User: How can an antibody cover a surface where hydrophobic side chains, charges of both signs and the backbone of a strand lie close together? The target is a (2Fe-2S) ferredoxin domain-containing protein.

Target sequence: MRVTICIGSACHLKGSREIIAQLQTLVKEQHLDDKVDLNGSFCCGDCVNGVCVTVDGQLYSLKPEDTREFFDKEILGRL

Starting antibody Fv: VH: QVQLVQSGAEVKKPGASVKVSCKASGYTFTYYYLHWVRQAPGQGLEWMGYIFPENGETKYNEKFRGKATMTSDTSASTAYMELSSLRSDDTAVYYCARTDGPFLSLAYWGQGTTVTVSS VL: DIVMTQSPSTLSASVGDRVTITCKASQDVGTEVAWYQQKPGKAPKLLISDATILQSGVPSRFSGSGSGTEFTLTISSLQPDDFATYFCQQDLDGTSTFGQGTKLEIK

Structure prediction before any mutation:
């Protein structure tokens, strides 16, 4: 499973690092290190409502406070 | 066991070209940016650019625009960098490097390829 | 281009010393800074990503700090294996530059 997270210079992208940190922790806790590839991306579409995240090419807009629910539903739930 | 294995050392004359290869293994080649970094003798590291093998996207340091050409062959899991119109100041070790994934820092490095340009 | 300026260029220290290397960016790069260690004849080794995040397998005596324009790599108690050259790197929006390097030598 490939999960991409937009990282870049814009001030709203500063939330992406918190999302990455949470996802890394959750992947490790669930022992999914060999099944989930977390990747940063320099090139991301304009995401007005949050951080651009993809799961196997499917695009989501994510806020840091919703990361646990997103992980449970869209990452863990799709494995 | 991510591995990046580069082609062997090259000795070239001024005006020639050289193509350095970087064969990747142990990961999904199209998922990660692959960068090229050079180091002249006794000098620091100099970023040359990257390629994203999924779509062939490249970005170059302006210093190397027109000098370096970065390509990849996804069927061979191999990236290439061609240097044209070689000069003696192109003498350096050239590294390929893969990102660490989440933060795009350069976590995995090839062994380096020495290119020597001399008359 | 964003210029990364390291200081000092050369640092002499003894085993057990606390060592600090600084890197200044010519503009705000947020936390988009990595630190690398390089020994002679070897490829660089990633130590720190995103200014503060220690890479797996890197000893806990290494730490990174900073944001914006000033960044610091600290070795809390220098060991023999730590004598090397250190580089900072910014990679804001995919365009990257390295600092000029800091050579850490035995006193």
């Amino acid at each position: 499973m490939r999960v991409t997270i937009c990282i870049g210079s814009a001030c709203h992208l500063k939330g992406s690092r918190e999302i990455i940190a949470q996802l890394q922790t959750l992947v490790k806790e669930q022992h999914l290190d060999d099944k989930v590839d977390l990747n940063g991306s320099f090139c991301c579409g304009d995401c007005v409502n949050g951080v651009c995240v993809t799961v196997d090419g499917q695009l989501y807009s994510l806020k840091p406070e919703d990361t646990r629910e997103f992980f449970d539903k869209e990452i863990l739930g799709r494995l | 066991q991510v591995q990046l294995v580069q082609s062997g050392a090259e000795v070239k004359k001024p005006g020639a070209s050289v193509k350095v290869s970087c064969k990747a293994s142990g990961y999904t080649f199209t998922y990660y940016y692959l960068h090229w970094v050079r180091q002249a003798p006794g000098q620091g590291l100099e970023w040359m650019g990257y390629i994203f093998p999924e779509n062939g996207e490249t970005k170059y340091n302006e210093k190397f625009r027109g000098k370096a050409t970065m390509t990849s062959d996804t069927s061979a899991s191999t990236a290439y960098m061609e240097l044209s119109s070689l000069r003696s100041d192109d003498t350096a070790v050239y590294y390929c490097a893969r990102t660490d994934g989440p933060f795009l820092s350069l976590a995995y490095w090839g062994q380096g390829t020495t290119v020597t340009v001399s008359s | 281009d964003i210029v990364m300026t390291q200081s000092p260029s050369t640092l002499s220290a003894s085993v057990g010393d606390r060592v600090t290397i600084t890197c200044k960016a010519s503009q705000d790069v947020g936390t988009e800074v990595a630190w690398y260690q390089q020994k002679p004849g070897k490829a660089p080794k990633l130590l720190i990503s995103d200014a503060t995040i220690l890479q797996s397998g890197v000893p806990s005596r290494f730490s990174g700090s900073g944001s914006g324009t000033e960044f610091t790599l600290t070795i809390s108690s220098l060991q023999p294996d730590d004598f090397a050259t250190y580089f900072c790197q910014q990679d804001l929006d995919g365009t990257s530059t390295f600092g000029q390097g800091t050579k850490l030598e035995i006193k």

Model: Its loops have to fit the nonpolar patches while compensating polar groups for the water they lose. All structures and binding effects here are computed, not measured. Numbering is sequential along each chain.

User: What does heavy-chain T30D+P102A+L104V do?

Model: It is predicted to weaken binding greatly, leaving no reliable pose. In the baseline, the best design so far, CDR-H3 Pro102 rests on target Ile20 and Leu104 on target Ile7, Gly40 and Phe42, while CDR-H1 Thr30 grazes target Arg2. Trimming CDR-H3 may cost hydrophobic contact, but no mutation is isolated.

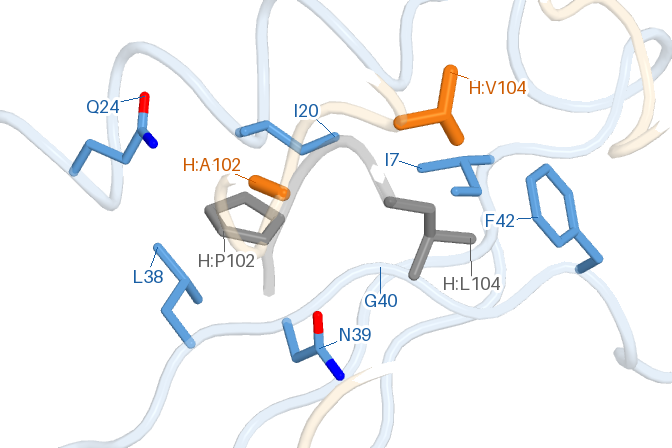
Heavy-chain P102A+L104V near target Ile7, Ile20 and Phe42, with old side chains gray, new ones orange and target residues blue. Only one of the repeated predictions is pictured each time, with dashes for its possible hydrogen bonds; the text counts only contacts that most of the models share.

User: And heavy-chain T30I+Y31A with light-chain E32S?

Model: Predicted binding is essentially unchanged. Heavy-chain Ile30 only brushes target Arg2, and Ala31 gives up the tyrosine's packing on target Arg2 and Asp37. Light-chain Ser32 hydrogen-bonds to target Arg17 in place of a salt bridge, and heavy-chain Pro102 gains contact with target Gln24. The start remains the baseline.

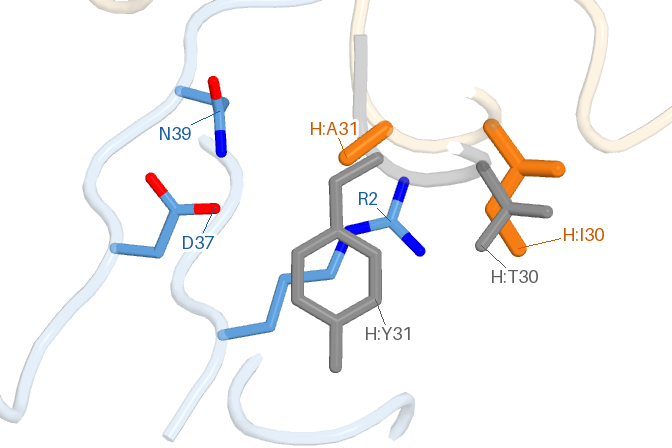
Heavy-chain T30I+Y31A beside target Arg2, Asp37 and Asn39.

User: What about heavy-chain G101K with light-chain G30L?

Model: The pair is expected to enhance affinity and becomes the baseline. Heavy-chain Gly101 offers a backbone hydrogen bond to target Gly40, whereas Lys101 forms a salt bridge with target Asp37 and lies along Leu38 and Asn39. In CDR-L1, Leu30 covers target Ser9, His12 and Leu13, where glycine has no steady contact. Either added side chain could supply the gain.

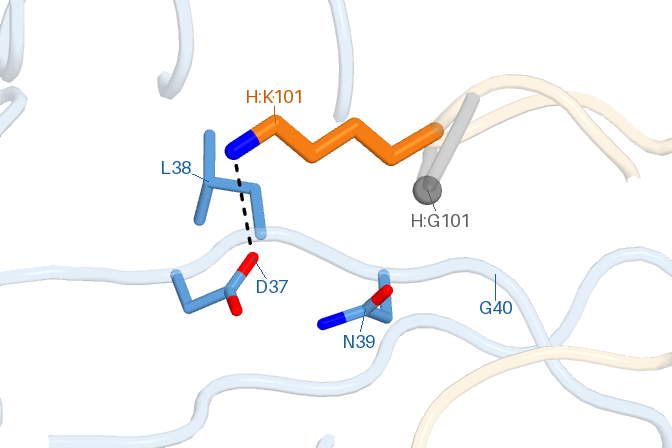
Heavy-chain G101K alongside target Asp37, Leu38, Asn39 and Gly40.

User: How does heavy-chain E54Q with light-chain L30Q fare?

Model: The modelled interaction gets much weaker, and the complex cannot be placed with confidence. The mutant removes the charge that pairs CDR-H2 Glu54 with target Arg2 and makes the light-chain contact with target Leu13 polar. Both could contribute.

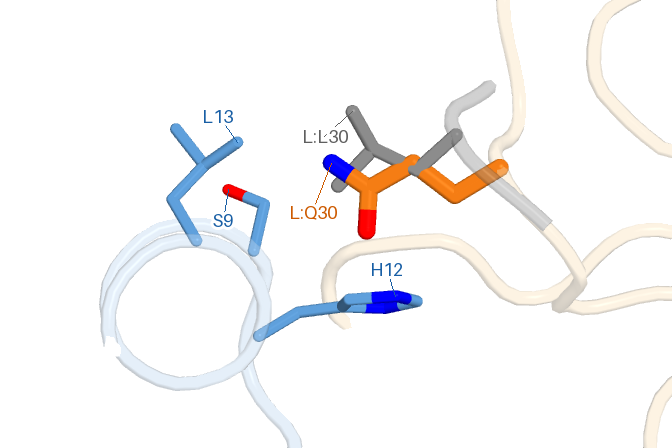
Light-chain L30Q near target Ser9, His12 and Leu13.

User: And heavy-chain Y31D with light-chain L30E?

Model: Predicted binding is sharply reduced, with no dependable structure. Carboxylates replace the heavy-chain ring beside target Arg2 and the light-chain leucine against the target helix. Burying a charge near target Leu13 is plausibly costly, though that mutation is not tested alone.

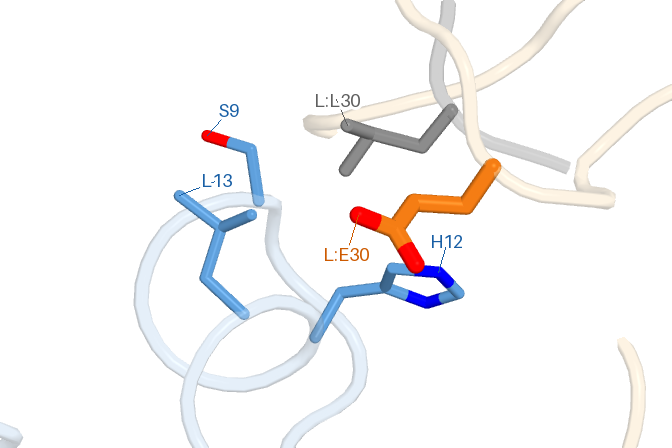
Light-chain L30E with target Ser9, His12 and Leu13.

User: What happens with light-chain G94I?

Model: It is expected to reduce affinity greatly. Gly94 in CDR-L3 just grazes target Phe42, and the mutant has no convincing bound arrangement. A bulky, beta-branched residue may not suit the space or the loop's conformation.

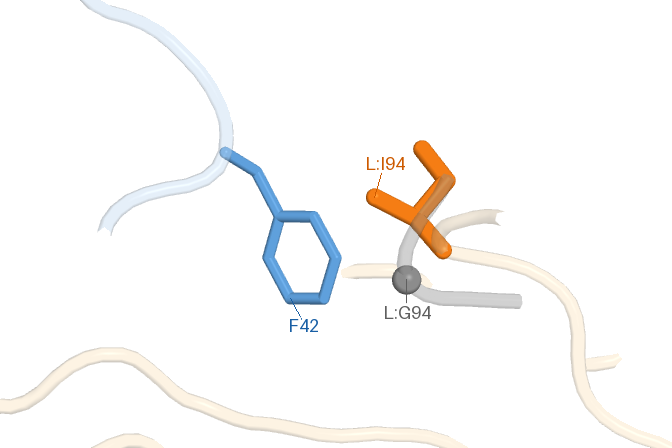
Light-chain G94I next to target Phe42.

User: What of heavy-chain L104F with light-chain L30K?

Model: This mutant is predicted to weaken binding severely, and its pose is uncertain. Phenylalanine may crowd the spot where heavy-chain Leu104 meets target Ile7 and Phe42, while light-chain Lys30 would bring charge toward target Leu13. Their effects cannot be separated.

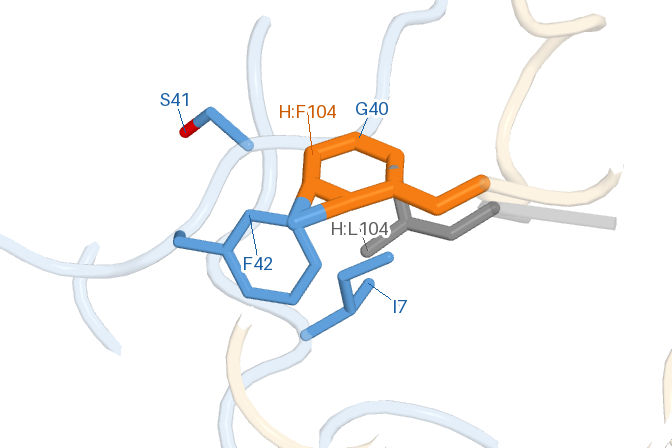
Heavy-chain L104F among target Ile7, Gly40, Ser41 and Phe42.

User: And light-chain D93M?

Model: The modelled interaction gets far weaker, with no trustworthy pose. Asp93 in CDR-L3 hydrogen-bonds to both the backbone and side chain of target Ser9. Methionine cannot reproduce that polar grip, which probably explains the loss.

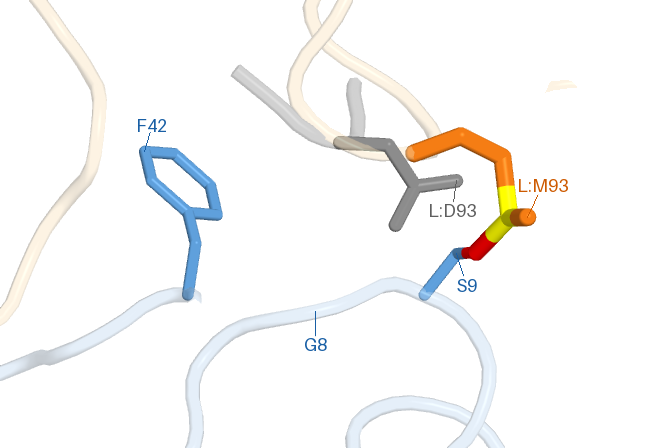
Light-chain D93M beside target Gly8, Ser9 and Phe42.

User: What does light-chain E32S do by itself?

Model: Predicted binding is improved, and the mutation joins the baseline. Light-chain Glu32 has a salt bridge to target Arg17 and a hydrogen bond to target His12, while serine scarcely reaches Arg17. Light-chain Thr31 switches from hydrogen bonding to packing against His12. Heavy-chain Leu104 gains target Gly40 and Ser41, as heavy-chain Tyr33 loses Ser41. The smaller residue may let its neighbours settle, but the contacts do not clearly explain the gain.

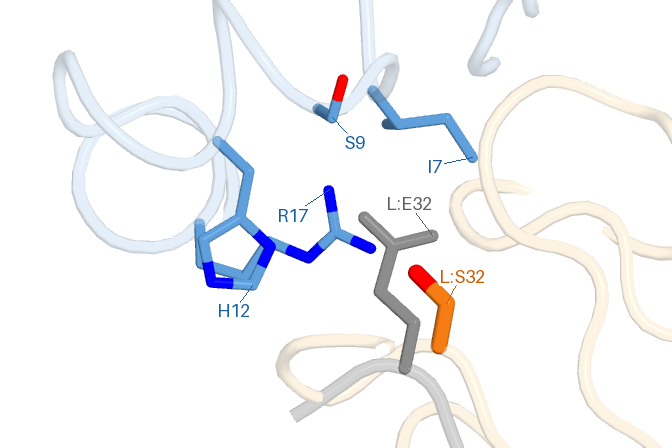
Light-chain E32S near target His12 and Arg17.

User: How about heavy-chain F103W with light-chain D93E?

Model: Together they are expected to reduce affinity. Heavy-chain Trp103 lies against target Arg17 and Ile20 as phenylalanine does, and light-chain Glu93 keeps the hydrogen bonds to target Ser9. Both residues are larger, but the unchanged contacts leave the loss unexplained.

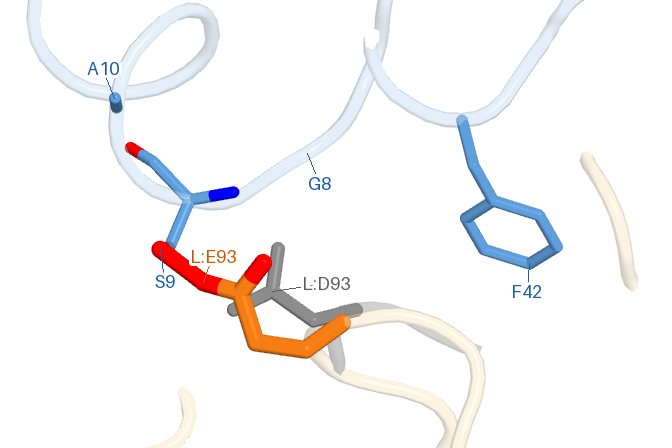
Light-chain D93E with target Gly8, Ser9 and Ala10.

User: And heavy-chain Y31N+N55D+P102I?

Model: This mutant is predicted to strengthen binding, and all three mutations carry forward. Heavy-chain Ile102 keeps target Ile20 and Asn39 and adds Leu38, while the backbone hydrogen bond to target Gly40 passes from heavy-chain position 102 to Lys101. Heavy-chain Asn31 still touches target Arg2, and its backbone hydrogen bond moves there from target Asn39. Position 55 in CDR-H2 has no steady contact either way. Broader packing by isoleucine is a plausible cause, but the credit belongs to the set.

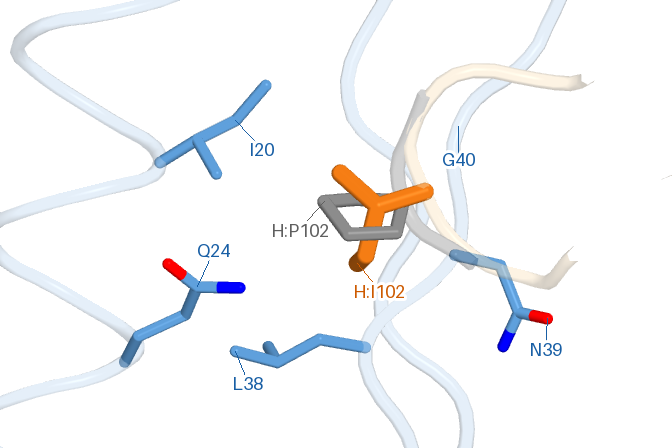
Heavy-chain P102I near target Ile20, Leu38 and Asn39.

User: What about heavy-chain Y50M with light-chain T31Y+D93S?

Model: Predicted binding is greatly reduced, and no clear pose emerges. The mutations alter heavy-chain Tyr50 on target Phe42, light-chain Thr31 on target His12 and light-chain Asp93 on target Ser9. Losing the aspartate is a reasonable suspect, given D93M.

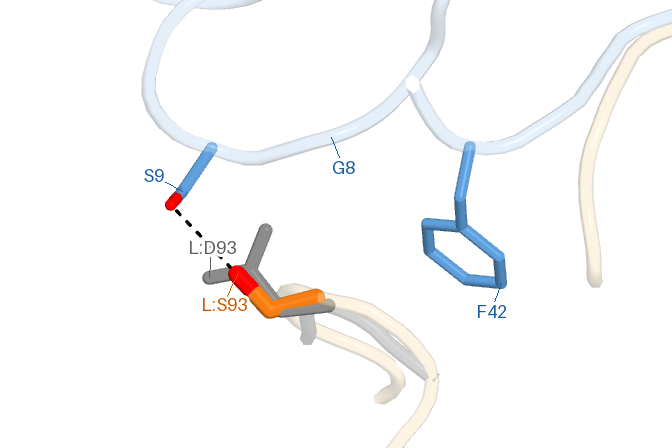
Light-chain D93S beside target Gly8, Ser9 and Phe42.

User: And heavy-chain I102V with light-chain T31S+G94S?

Model: The modelled interaction gets weaker. Heavy-chain Val102 keeps target Ile20 and gains a backbone hydrogen bond to Gly40, but loses Leu38 and Asn39. Light-chain Ser31 only skims target His12, although light-chain Ser94 now rests against target Phe42. The lost packing may outweigh the additions.

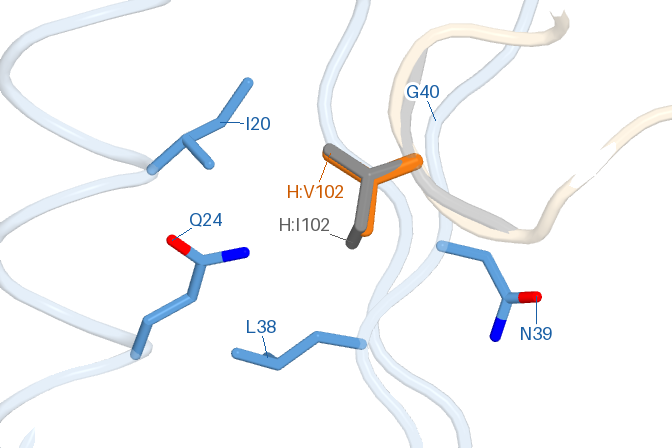
Heavy-chain I102V with target Ile20, Leu38, Asn39 and Gly40.

User: What does heavy-chain N31D do?

Model: Predicted binding is about the same, so the baseline keeps Asn31. Aspartate trades a backbone hydrogen bond to target Arg2 for a salt bridge, but also sits near target Asp37. Attraction and repulsion may cancel.

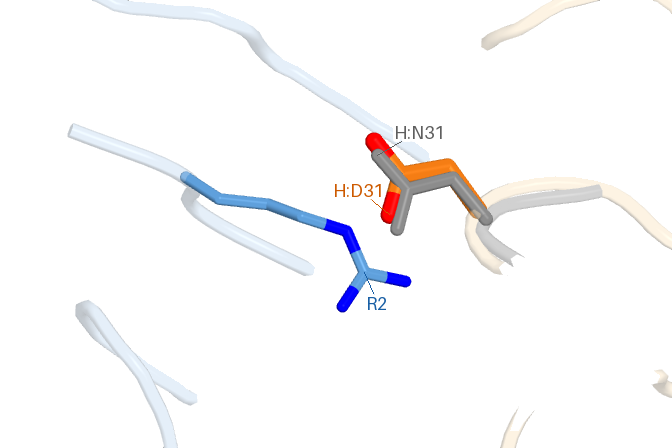
Heavy-chain N31D next to target Arg2.

User: How does heavy-chain Y50F+L104Y fare?

Model: It is expected to reduce affinity greatly. Without its hydroxyl, heavy-chain residue 50 loses steady contact with target Phe42. Heavy-chain Tyr104 keeps target Ile7 and Phe42 but loses Gly40 and Ser41. A ring may fit poorly against this strand, though neither aromatic mutation at 104 is tested alone.

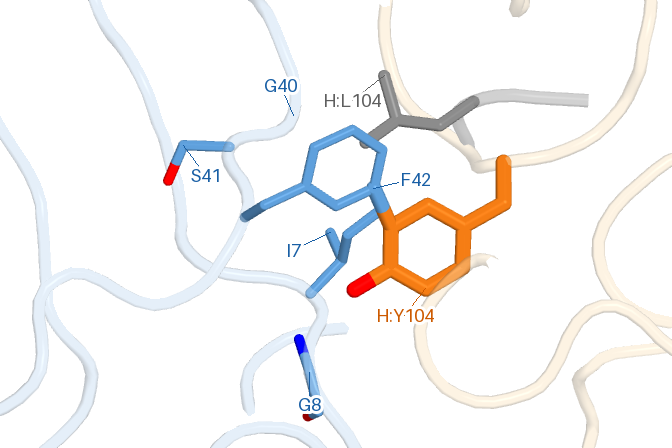
Heavy-chain L104Y among target Ile7, Gly40, Ser41 and Phe42.

User: And heavy-chain L104D?

Model: Predicted binding is much reduced. Asp104 retains only target Phe42, losing Ile7, Gly40 and Ser41. Heavy-chain Tyr33, Tyr50 and Phe103 also lose target Ser41, Phe42 and Ile20, respectively. A charge on this nonpolar patch seems to loosen the surrounding interface.

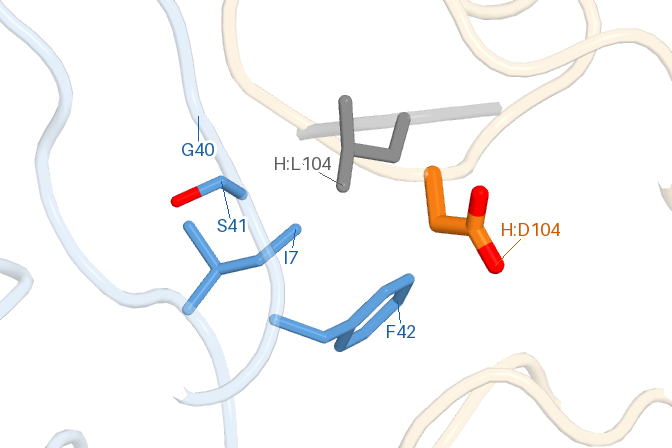
Heavy-chain L104D near target Ile7, Gly40, Ser41 and Phe42.

User: What about heavy-chain L104N?

Model: It is predicted to weaken binding, less severely than aspartate. The same contacts disappear. Both residues are roughly leucine's shape, which suggests that polarity itself is costly here and charge adds to the penalty.

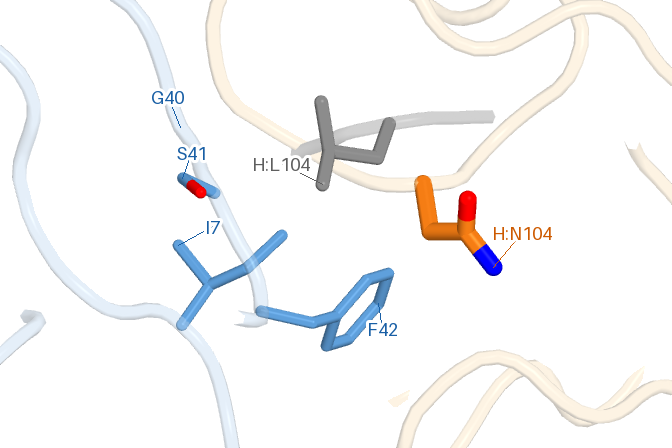
Heavy-chain L104N with target Ile7, Gly40, Ser41 and Phe42.

User: And heavy-chain N31T with light-chain D50E+D93Q?

Model: The modelled interaction gets weaker. Heavy-chain Thr31 preserves the contacts with target Arg2, and Glu50 in CDR-L2 preserves the salt bridge to target Arg17. Light-chain Gln93 still hydrogen-bonds to target Ser9 but loses the backbone bond and packing there, making it the likeliest cause.

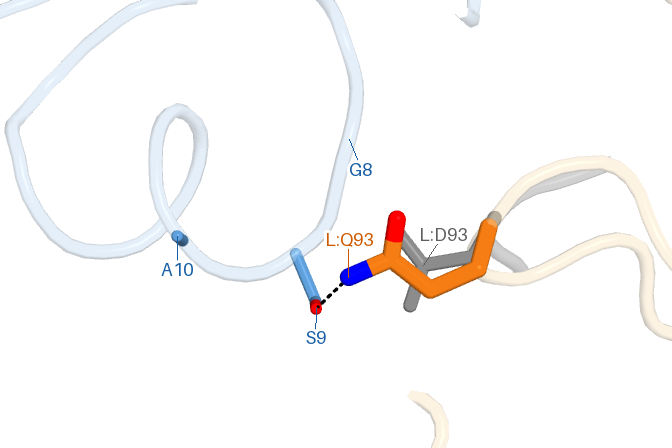
Light-chain D93Q beside target Gly8, Ser9 and Ala10.

User: Which design is best overall?

Model: It combines heavy-chain Y31N+N55D+G101K+P102I with light-chain G30L+E32S, and its predicted binding is greatly improved over the start, with a confidently modelled interface.

Its sequence: VH: QVQLVQSGAEVKKPGASVKVSCKASGYTFTNYYLHWVRQAPGQGLEWMGYIFPEDGETKYNEKFRGKATMTSDTSASTAYMELSSLRSDDTAVYYCARTDKIFLSLAYWGQGTTVTVSS VL: DIVMTQSPSTLSASVGDRVTITCKASQDVLTSVAWYQQKPGKAPKLLISDATILQSGVPSRFSGSGSGTEFTLTISSLQPDDFATYFCQQDLDGTSTFGQGTKLEIK

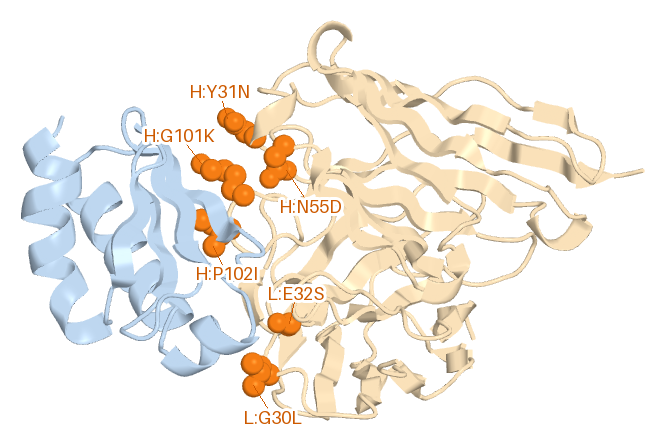
The whole final complex, target pale blue and binder pale orange, with side chains that differ from the start as orange spheres.

User: What does this target want from a binder?

Model: The predictions favor a hydrophobic CDR-H3, with Ile102 and Phe103 on target Ile20 and Leu104 against target Ile7 and Phe42. Heavy-chain Tyr33 and Tyr50 also meet Phe42, and light-chain Leu30 covers the helix at target His12 and Leu13.

Around that packing, they favor specific polar partners: heavy-chain Lys101 for target Asp37 and the Gly40 backbone, light-chain Asp50 for target Arg17, and light-chain Asp93 for target Ser9. Serine suits light-chain position 32, while heavy-chain position 31 tolerates several residues. Some of these preferences rest only on contacts or combined mutants.

The predictions argue most directly against polar residues at heavy-chain position 104, loss of the aspartate at light-chain position 93 and branched bulk at light-chain position 94. Aromatic rings at heavy-chain position 104 and polar or charged residues at light-chain position 30 are probably also best avoided.